# Substitutions in a nanobody directed at a bacterial antirestriction protein

An asparagine on a helix of the target, a bacterial antirestriction protein, offers both side-chain and backbone hydrogen-bonding groups at a site that also includes nonpolar residues from loops and strands. The binder is a nanobody (VHH). All structures and changes in binding described here come from computational prediction, and none is measured.

Target sequence: MDRAHSSVNSLLEQAACIVRRSKETAGTLEPTESYKRGQIEELISFADSNGLWIDFNNLSVIYLDKGGENEVFYDGAATVYKLNNFEYAGDNLENFFIRITAHNKFFSNVPYQMIGFAYNSLHEFCAVLIQPHIKAEREATEDEITDYMQALGFEMDYLDEYHNDQYEVFDAVPNNVLYGIDGDLYFIDTQIRLKG

Starting nanobody sequence: QVQLQESGGGLVQAGGSLRLSCAASGSISSFLTIGWYRQAPGKEREFVAGIILGTITTYADSVKGRFTISRDNDTVYLQMNSLKPEDTAVYYCAANREIVGFTESAMAYWGQGTQVTVSS

Predicted complex (target, then binder):
């Protein structure tokens, strides 16, 4: 562990720690309750206290798309911005941070960097993530995805589902995987959880 | 060890301008978070302006519209326009190799400071 001149954890690690401690402080909830609201409140306080609000009016970006969890913008060059509303984290934002961390571990050629927080066009609180924009020839085929996942040490359960000793990967399908002009595969939107 | 060095401070009349520079003994491009701070006599050091990844900027309310932070590949700048006597302080450049917030404790590297004095 190298901590010589950077004793403070990255933003991603700091936010992950906040949501974990928020759950620990809240303790056991009733079955119909969720940790999410309290975790979001603590992340808002963190953003306020640390100057972590991203003002998209200061960025030269164009809207690309909105899915279930991400509102996506492009700077016209190298960077894709994703405003993630935590929709797929379920009841606990830890799931989001585990997913992003695991994505960066296995798909390091298209890594996420967390740069702060913002409200999206629907006024939902979001993490702001960036990824490199990938210059792609086409979508990857199912066989290319399977071969790539197996080379990473994952076993296929179903066509779009994979696991190893620690993780399960979902939605590894052609519309989420780009075949780059450099011949590499780029998994641009992964769903990953700890094995159960 | 990496050292940050500020330059460009000095004496200026109210309403005037100064441009501060921050350079690293290695390369400034290795730092993902860079900020300017200032400390007036008898006061705590305070955040002034910050830049993440060379493009994403934020400012303290007291300097918005008057100060501009920017970066080229080698140097971070603080352009200070419409200076007021209240801007008199020692200005510090600070940085972290990671994307972090702008609290003092988040900064891993600090310069020695450059004096800015704004006369009325």
């Amino acid at each position: 562990m190298d901590r010589a001149h950077s004793s403070v954890n990255s933003l991603l690690e700091q936010a992950a720690c906040i949501v974990r401690r928020s759950k620990e402080t809240a303790g056991t909830l009733e079955p119909t309750e969720s940790y999410k609201r309290g975790q979001i409140e603590e992340l808002i306080s963190f953003a306020d206290s640390n100057g972590l609000w991203i003002d998209f009016n200061n960025l030269s970006v164009i809207y690309l798309d909105k899915g279930g969890e991400n509102e996506v913008f492009y700077d016209g060059a190298a960077t894709v911005y994703k405003l993630n509303n935590f929709e797929y984290a379920g009841d606990n934002l830890e799931n989001f941070f585990i997913r992003i961390t695991a994505h960066n571990k296995f798909f390091s050629n298209v890594p996420y960097q967390m740069i702060g927080f913002a409200y999206n066009s629907l006024h939902e609180f979001c993490a702001v993530l960036i990824q490199p924009h990938i210059k792609a020839e086409r979508e990857a085929t199912e066989d290319e995805i399977t071969d790539y996942m197996q080379a990473l040490g994952f076993e296929m359960d179903y066509l779009d589902e994979y696991h190893n000793d620690q993780y399960e990967v979902f939605d590894a399908v052609p519309n989420n995987v780009l075949y780059g002009i450099d011949g590499d595969l780029y998994f641009i939107d992964t769903q990953i959880r700890l094995k159960g | 060890q990496v050292q940050l060095q500020e330059s460009g401070g000095g004496l200026v009349q109210a309403g005037g301008s100064l441009r501060l520079s921050c350079a690293a003994s290695g390369s400034i491009s290795s730092f993902l978070t860079i900020g300017w701070y200032r400390q007036a006599p008898g006061k705590e050091r305070e955040f002034v302006a910050g830049i993440i990844l060379g493009t994403i900027t934020t400012y303290a309310d007291s300097v918005k519209g008057r100060f501009t932070i920017s970066r080229d590949n080698d140097t971070v700048y603080l352009q200070m326009n419409s200076l007021k006597p209240e801007d008199t302080a020692v200005y510090y450049c600070a940085a972290n190799r990671e994307i972090v917030g702008f609290t003092e404790s988040a900064m891993a590297y600090w310069g020695q400071g450059t004096q800015v004095t704004v006369s009325s």

Numbering is sequential along each chain and follows no antibody scheme. In the starting design, that asparagine, target N50, shares a backbone hydrogen bond with binder F102 and lies against binder T103, both in CDR3. From the same loop, I99 bonds to the backbone of target L11 and rests against target L11, Q113 and I115, while E98 and V100 meet target S10 and V8, respectively. In CDR2, I56 contacts target I54. Each candidate makes its substitutions in the nanobody, starting from the best design so far.

1. G101R gives a far poorer predicted binder than the starting design and is dropped. The CDR3 glycine lies in light contact with target N50 and L52, whereas with arginine the nanobody cannot be placed reliably. A long, charged side chain may not fit here, or the loop may need the backbone freedom of glycine.

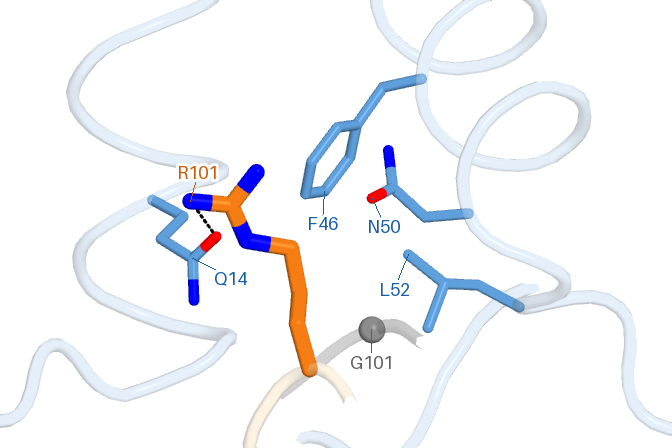
G101R is shown with the old residue in gray, the new side chain in orange, and target Q14, F46, N50 and L52 in blue. These views use one predicted model apiece and draw its polar contacts as dashes; only those that persist from model to model count as bonds in the text.

2. E98D leaves predicted affinity essentially unchanged, and the starting design stands. In CDR3, glutamate lies against target S10, which the shorter aspartate only grazes. Since loosening this contact makes little difference, the acidic side chain probably contributes little through it.

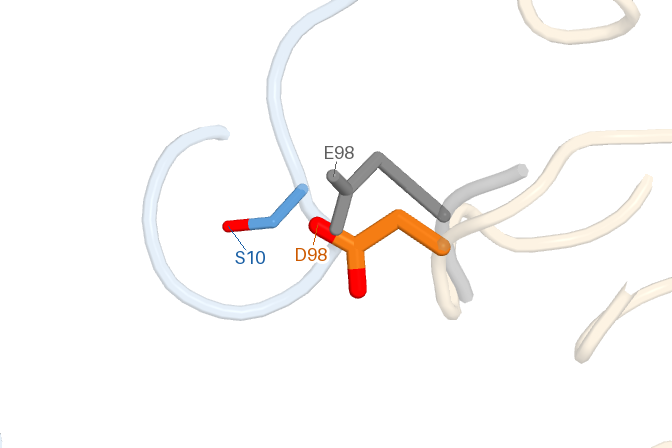
E98D is shown beside target S10.

3. With E98L+A106N, predicted affinity rises. Leucine keeps the contact with target S10 while removing a negative charge. Further along CDR3, alanine only brushes target V8, but the asparagine amide, both a donor and an acceptor, forms hydrogen bonds to target Q14 and N50. Binder I56 also gains contact with target I115. The new bonds are a plausible cause, although this candidate does not separate the substitutions. Both are carried forward.

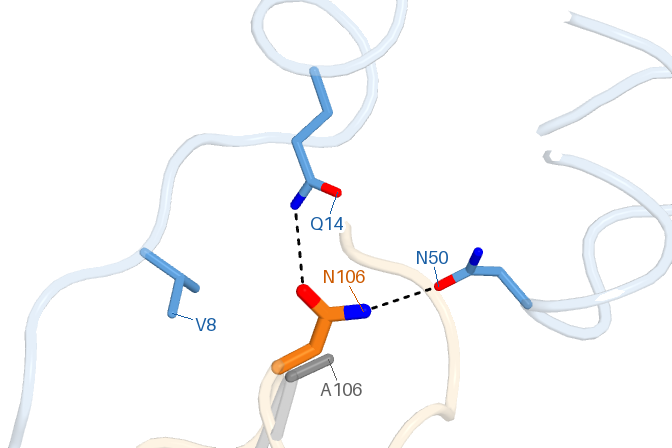
A106N is shown with target V8, Q14 and N50.

4. I52L+I99T is computed to be strongly unfavorable and is discarded. Beforehand, I52 in CDR2 scarcely reaches target I115, while I99 fits against target L11, Q113 and I115 and bonds to the L11 backbone. The candidate has no dependable bound arrangement. Putting a smaller, polar threonine into that largely nonpolar patch is the likelier cause, but I52L may contribute.

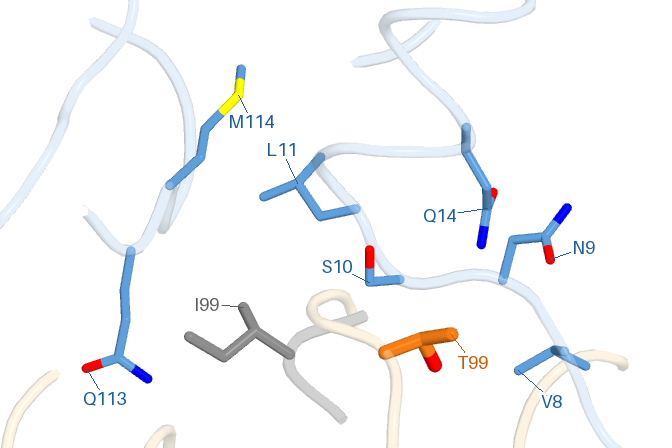
I99T is laid onto the earlier design's pose, near target S10, L11, Q14, Q113 and M114.

5. L32D+T103I is a better predicted binder and becomes the best design so far. Position 32 in CDR1 stays at the fringe of target Q113 as either leucine or aspartate. In CDR3, T103, which by now forms a hydrogen bond to target N50, gives way to an isoleucine that lies against the same residue. Binder I56 regains contact with target I54. Nonpolar contact may serve position 103 better than the hydroxyl does, but neither substitution is tested alone.

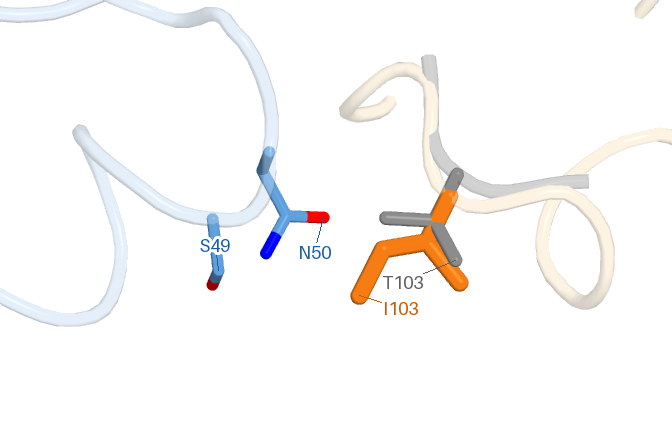
T103I is shown next to target S49 and N50.

6. T58L is computed to be about neutral and is not kept. The CDR2 threonine skims target G51 and W53, and leucine extends this faint contact to target I54. The larger side chain settles firmly against none of them, which may explain why its added nonpolar surface brings no benefit.

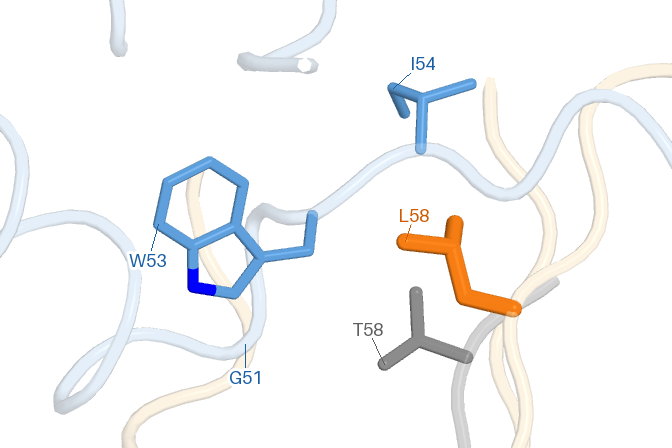
T58L is shown with target G51, W53 and I54.

7. Predicted affinity falls sharply with N106L, so asparagine stays. In the best design so far, it rests against target V8 and forms hydrogen bonds to target Q14 and N50. With leucine, no trustworthy complex emerges. Leucine is similar in size but cannot make those side-chain bonds, so this single substitution suggests that the polar amide is what matters.

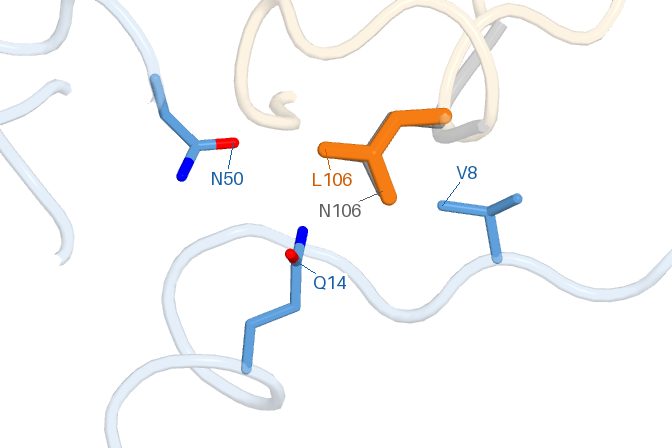
N106L is shown among target V8, Q14 and N50.

8. N96D+N106A is expected to reduce affinity greatly, and neither substitution is retained. In CDR3, N96 has a marginal contact with target V8, and aspartate holds no consistent contact at all. Alanine at 106 gives up the hydrogen bonds to target Q14 and N50 and merely grazes target R3 and V8. This agrees with candidate 7, although the new charge at 96 may add to the loss.

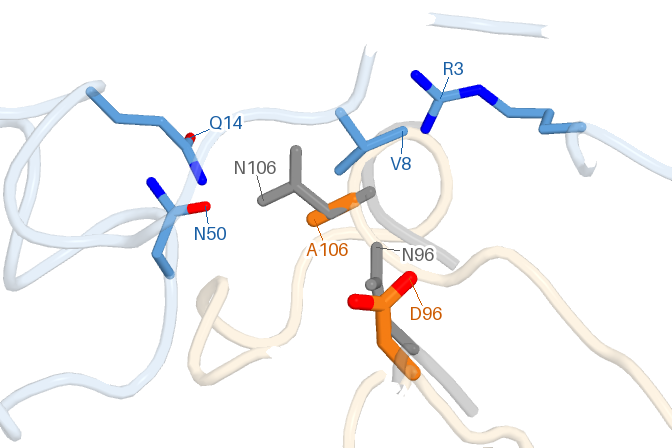
N106A and N96D are shown with target R3, V8, Q14 and N50.

9. F102L yields a poorer predicted binder and is set aside. The backbone hydrogen bond with target N50 survives, but leucine lacks the contact that phenylalanine makes with target G51. Elsewhere, binder N106 loses its bond to target Q14, while binder L53 gains contact with target I130. The aromatic ring may therefore help position the rest of CDR3.

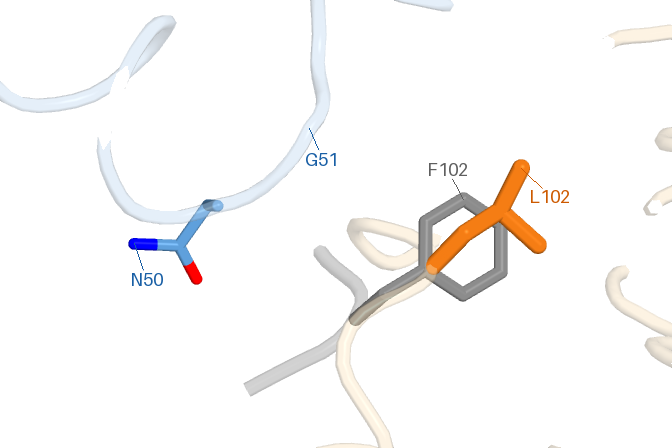
F102L is shown beside target N50 and G51.

10. N96M is expected to enhance affinity and is carried forward. Where asparagine hardly reaches target V8, methionine lies against it. A longer, flexible, nonpolar side chain is a natural partner for valine. As the only substitution, N96M accounts for the gain, probably through this closer hydrophobic contact.

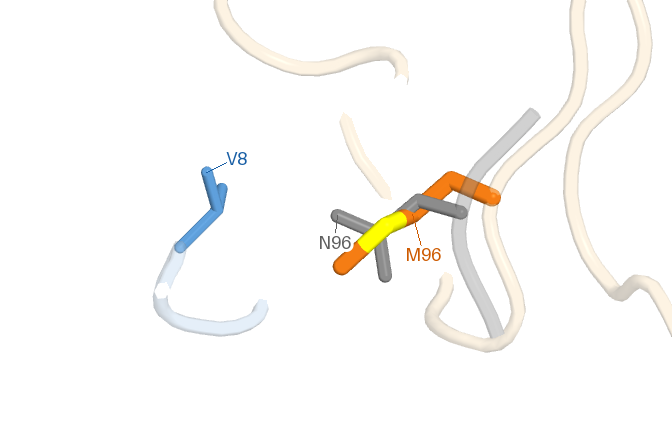
N96M is shown with target V8.

11. For T58V+N106A, predicted affinity falls steeply, and the pair is dropped. Binder T58 now rests on target G51, whereas valine only skims target G51, W53 and I54. Alanine at 106 again forfeits the bonds to target Q14 and N50, and binder I99 loses its packing against target L11. A new salt bridge between binder K64 and target D55 does not compensate. The missing amide is the likely main cause, though it is not isolated here.

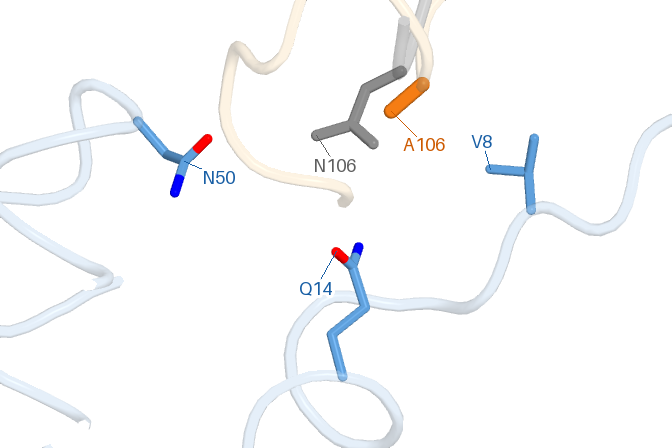
N106A is shown near target V8, Q14 and N50.

12. Y59S+G101I is a much poorer predicted binder and is not adopted. Position 59 in CDR2 has no lasting target contact with either residue. Isoleucine at 101 turns glycine's light touch into close contact with target F46, N50 and L52. However, binder I99 loses target I115, F102 loses its backbone bond to target N50, and I103 no longer lies against that asparagine. As with arginine, bulk at 101 appears to disturb the loop, although an effect of Y59S cannot be excluded.

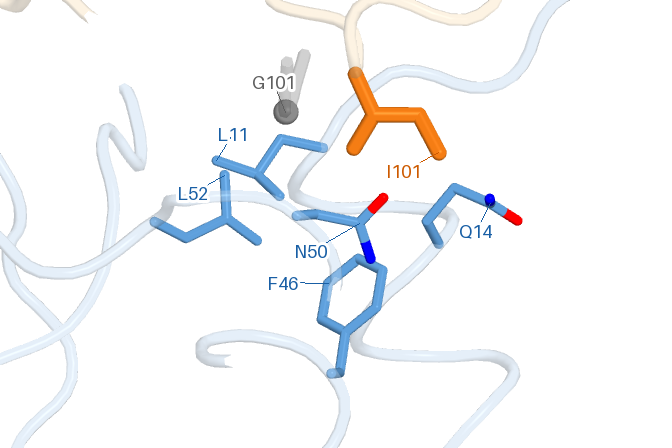
G101I is shown with target L11, Q14, F46, N50 and L52.

13. L53F+T57V is computed to be highly unfavorable, leaving the best design so far in place. Both CDR2 positions go from slight to close contact, phenylalanine with target Q113, I115 and I130, and valine with target N58. These contacts do not explain the result, and they show that a fuller interface need not improve predicted binding.

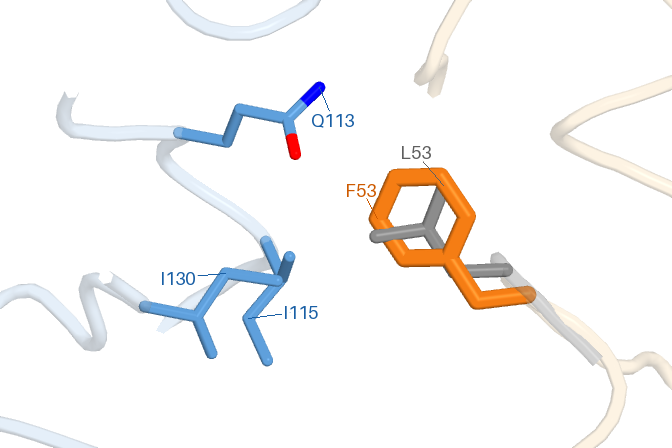
L53F is shown with target Q113, I115 and I130.

14. A large fall in predicted affinity follows I103V+S105L, and both are discarded. Before the change, binder I103 lies against target N50 and S105 just reaches target V8. Afterward, the placement of the nanobody is uncertain. Valine may offer too little surface, or leucine may crowd a position suited to a small polar residue, but the two effects cannot be separated.

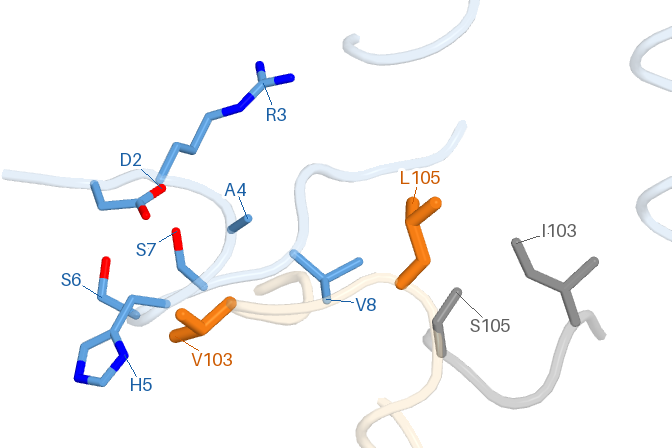
I103V and S105L are laid onto the earlier design's pose, beside target residues D2 through V8.

15. L53F+I103L is expected to reduce affinity markedly and is not kept. Phenylalanine presses against target Q113 and I130, which L53 only brushes, and leucine at 103 maintains contact with target N50. Binder A108 gains contact with target H5, but N106 loses both its contact with target V8 and its bond to target Q14. That disturbance may underlie the loss. L53F, shared with candidate 13, is suspect but is never tested alone.

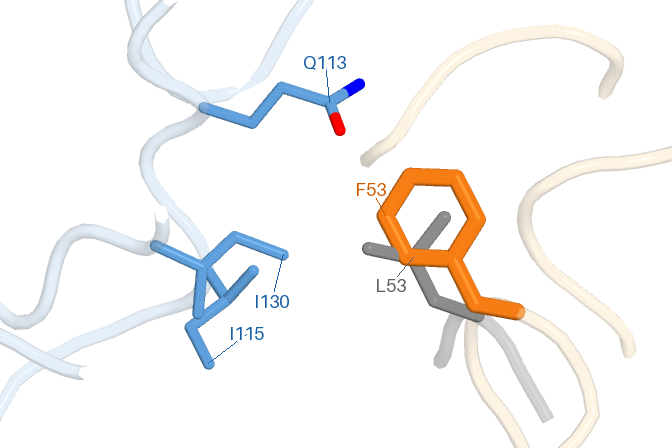
L53F is shown beside target Q113, I115 and I130.

16. I103G+N106A makes a far poorer predicted binder and is rejected. Glycine exchanges the side-chain contact of isoleucine with target N50 for a hydrogen bond from its backbone. Alanine lacks the bonds to target Q14 and N50 and keeps only a faint contact with target V8. The new backbone bond apparently cannot replace what these side chains supply.

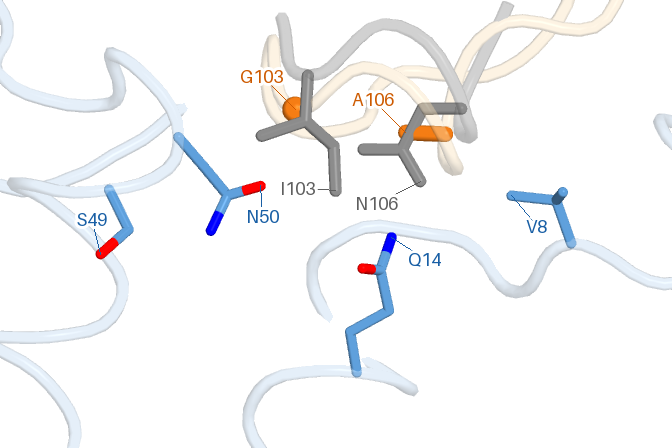
N106A and I103G are shown with target V8, Q14, S49 and N50.

17. With L98E+I103S, predicted affinity falls a long way, and neither is carried forward. Leucine at 98 lies against target S10, whereas glutamate brings its negative charge close to that of target E13. Serine at 103 retains little of isoleucine's contact with target N50. Charge repulsion and lost nonpolar contact are both plausible causes.

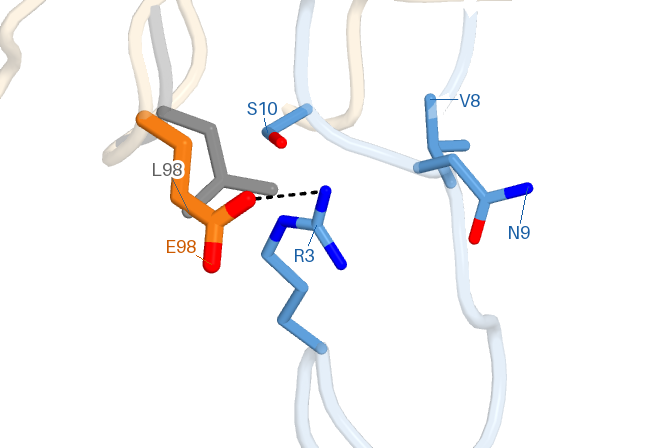
L98E is shown with target R3, V8, N9 and S10.

18. F102S is computed to be very unfavorable, so phenylalanine remains. F102 shares a backbone hydrogen bond with target N50, but the serine candidate cannot be positioned with confidence. Serine has the same backbone groups, which suggests that the side chain supports this part of the interface. The milder loss with leucine, which keeps some nonpolar bulk, fits that reading.

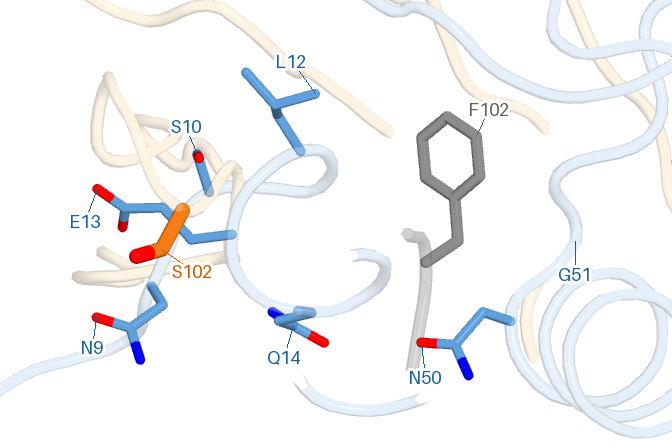
F102S is laid onto the earlier design's pose, with target residues including E13, Q14, N50 and G51.

The best design overall is candidate 10, which carries L32D+N96M+E98L+T103I+A106N. It is a far better predicted binder than the starting design, and its interface is modelled with confidence.

Final nanobody sequence: QVQLQESGGGLVQAGGSLRLSCAASGSISSFDTIGWYRQAPGKEREFVAGIILGTITTYADSVKGRFTISRDNDTVYLQMNSLKPEDTAVYYCAAMRLIVGFIESNMAYWGQGTQVTVSS

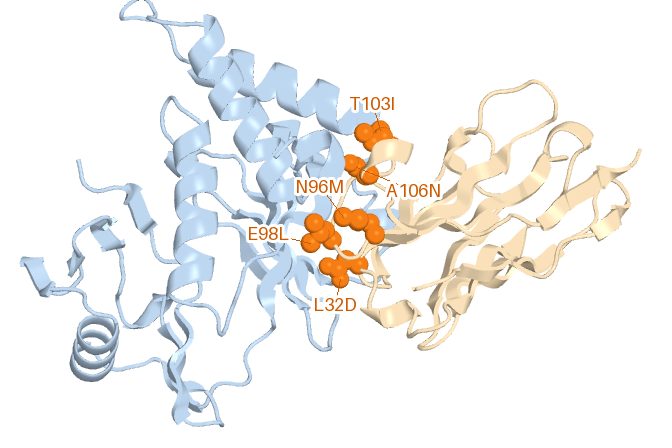
The whole final complex is shown with the target in pale blue, the binder in pale orange, and side chains that differ from the start as orange spheres.

Against this target, the predictions favor an interface carried mainly by CDR3, with hydrogen bonds set among nonpolar contacts. Single substitutions give the clearest guidance: asparagine at binder position 106 to bond with target Q14 and N50, methionine at 96 against target V8, glycine at 101, and phenylalanine at 102, where the backbone bonds to target N50. Paired substitutions give more tentative support to isoleucine at 99 against target L11, Q113 and I115, isoleucine at 103 against target N50, and an uncharged leucine at 98 beside target S10. In CDR2, I56 adds contact with target I54 and I115, and T58 with target G51. Binder D32 has no demonstrated role of its own.

The predictions argue against removing the amide at 106, adding bulk at 101 or shrinking the side chain at 102. Less certainly, they disfavor an acidic residue at 98 near target E13, smaller side chains at 99 and 103, and phenylalanine at 53. Added contacts are favored here only in designs that also preserve the hold of CDR3 on target L11, Q14 and N50.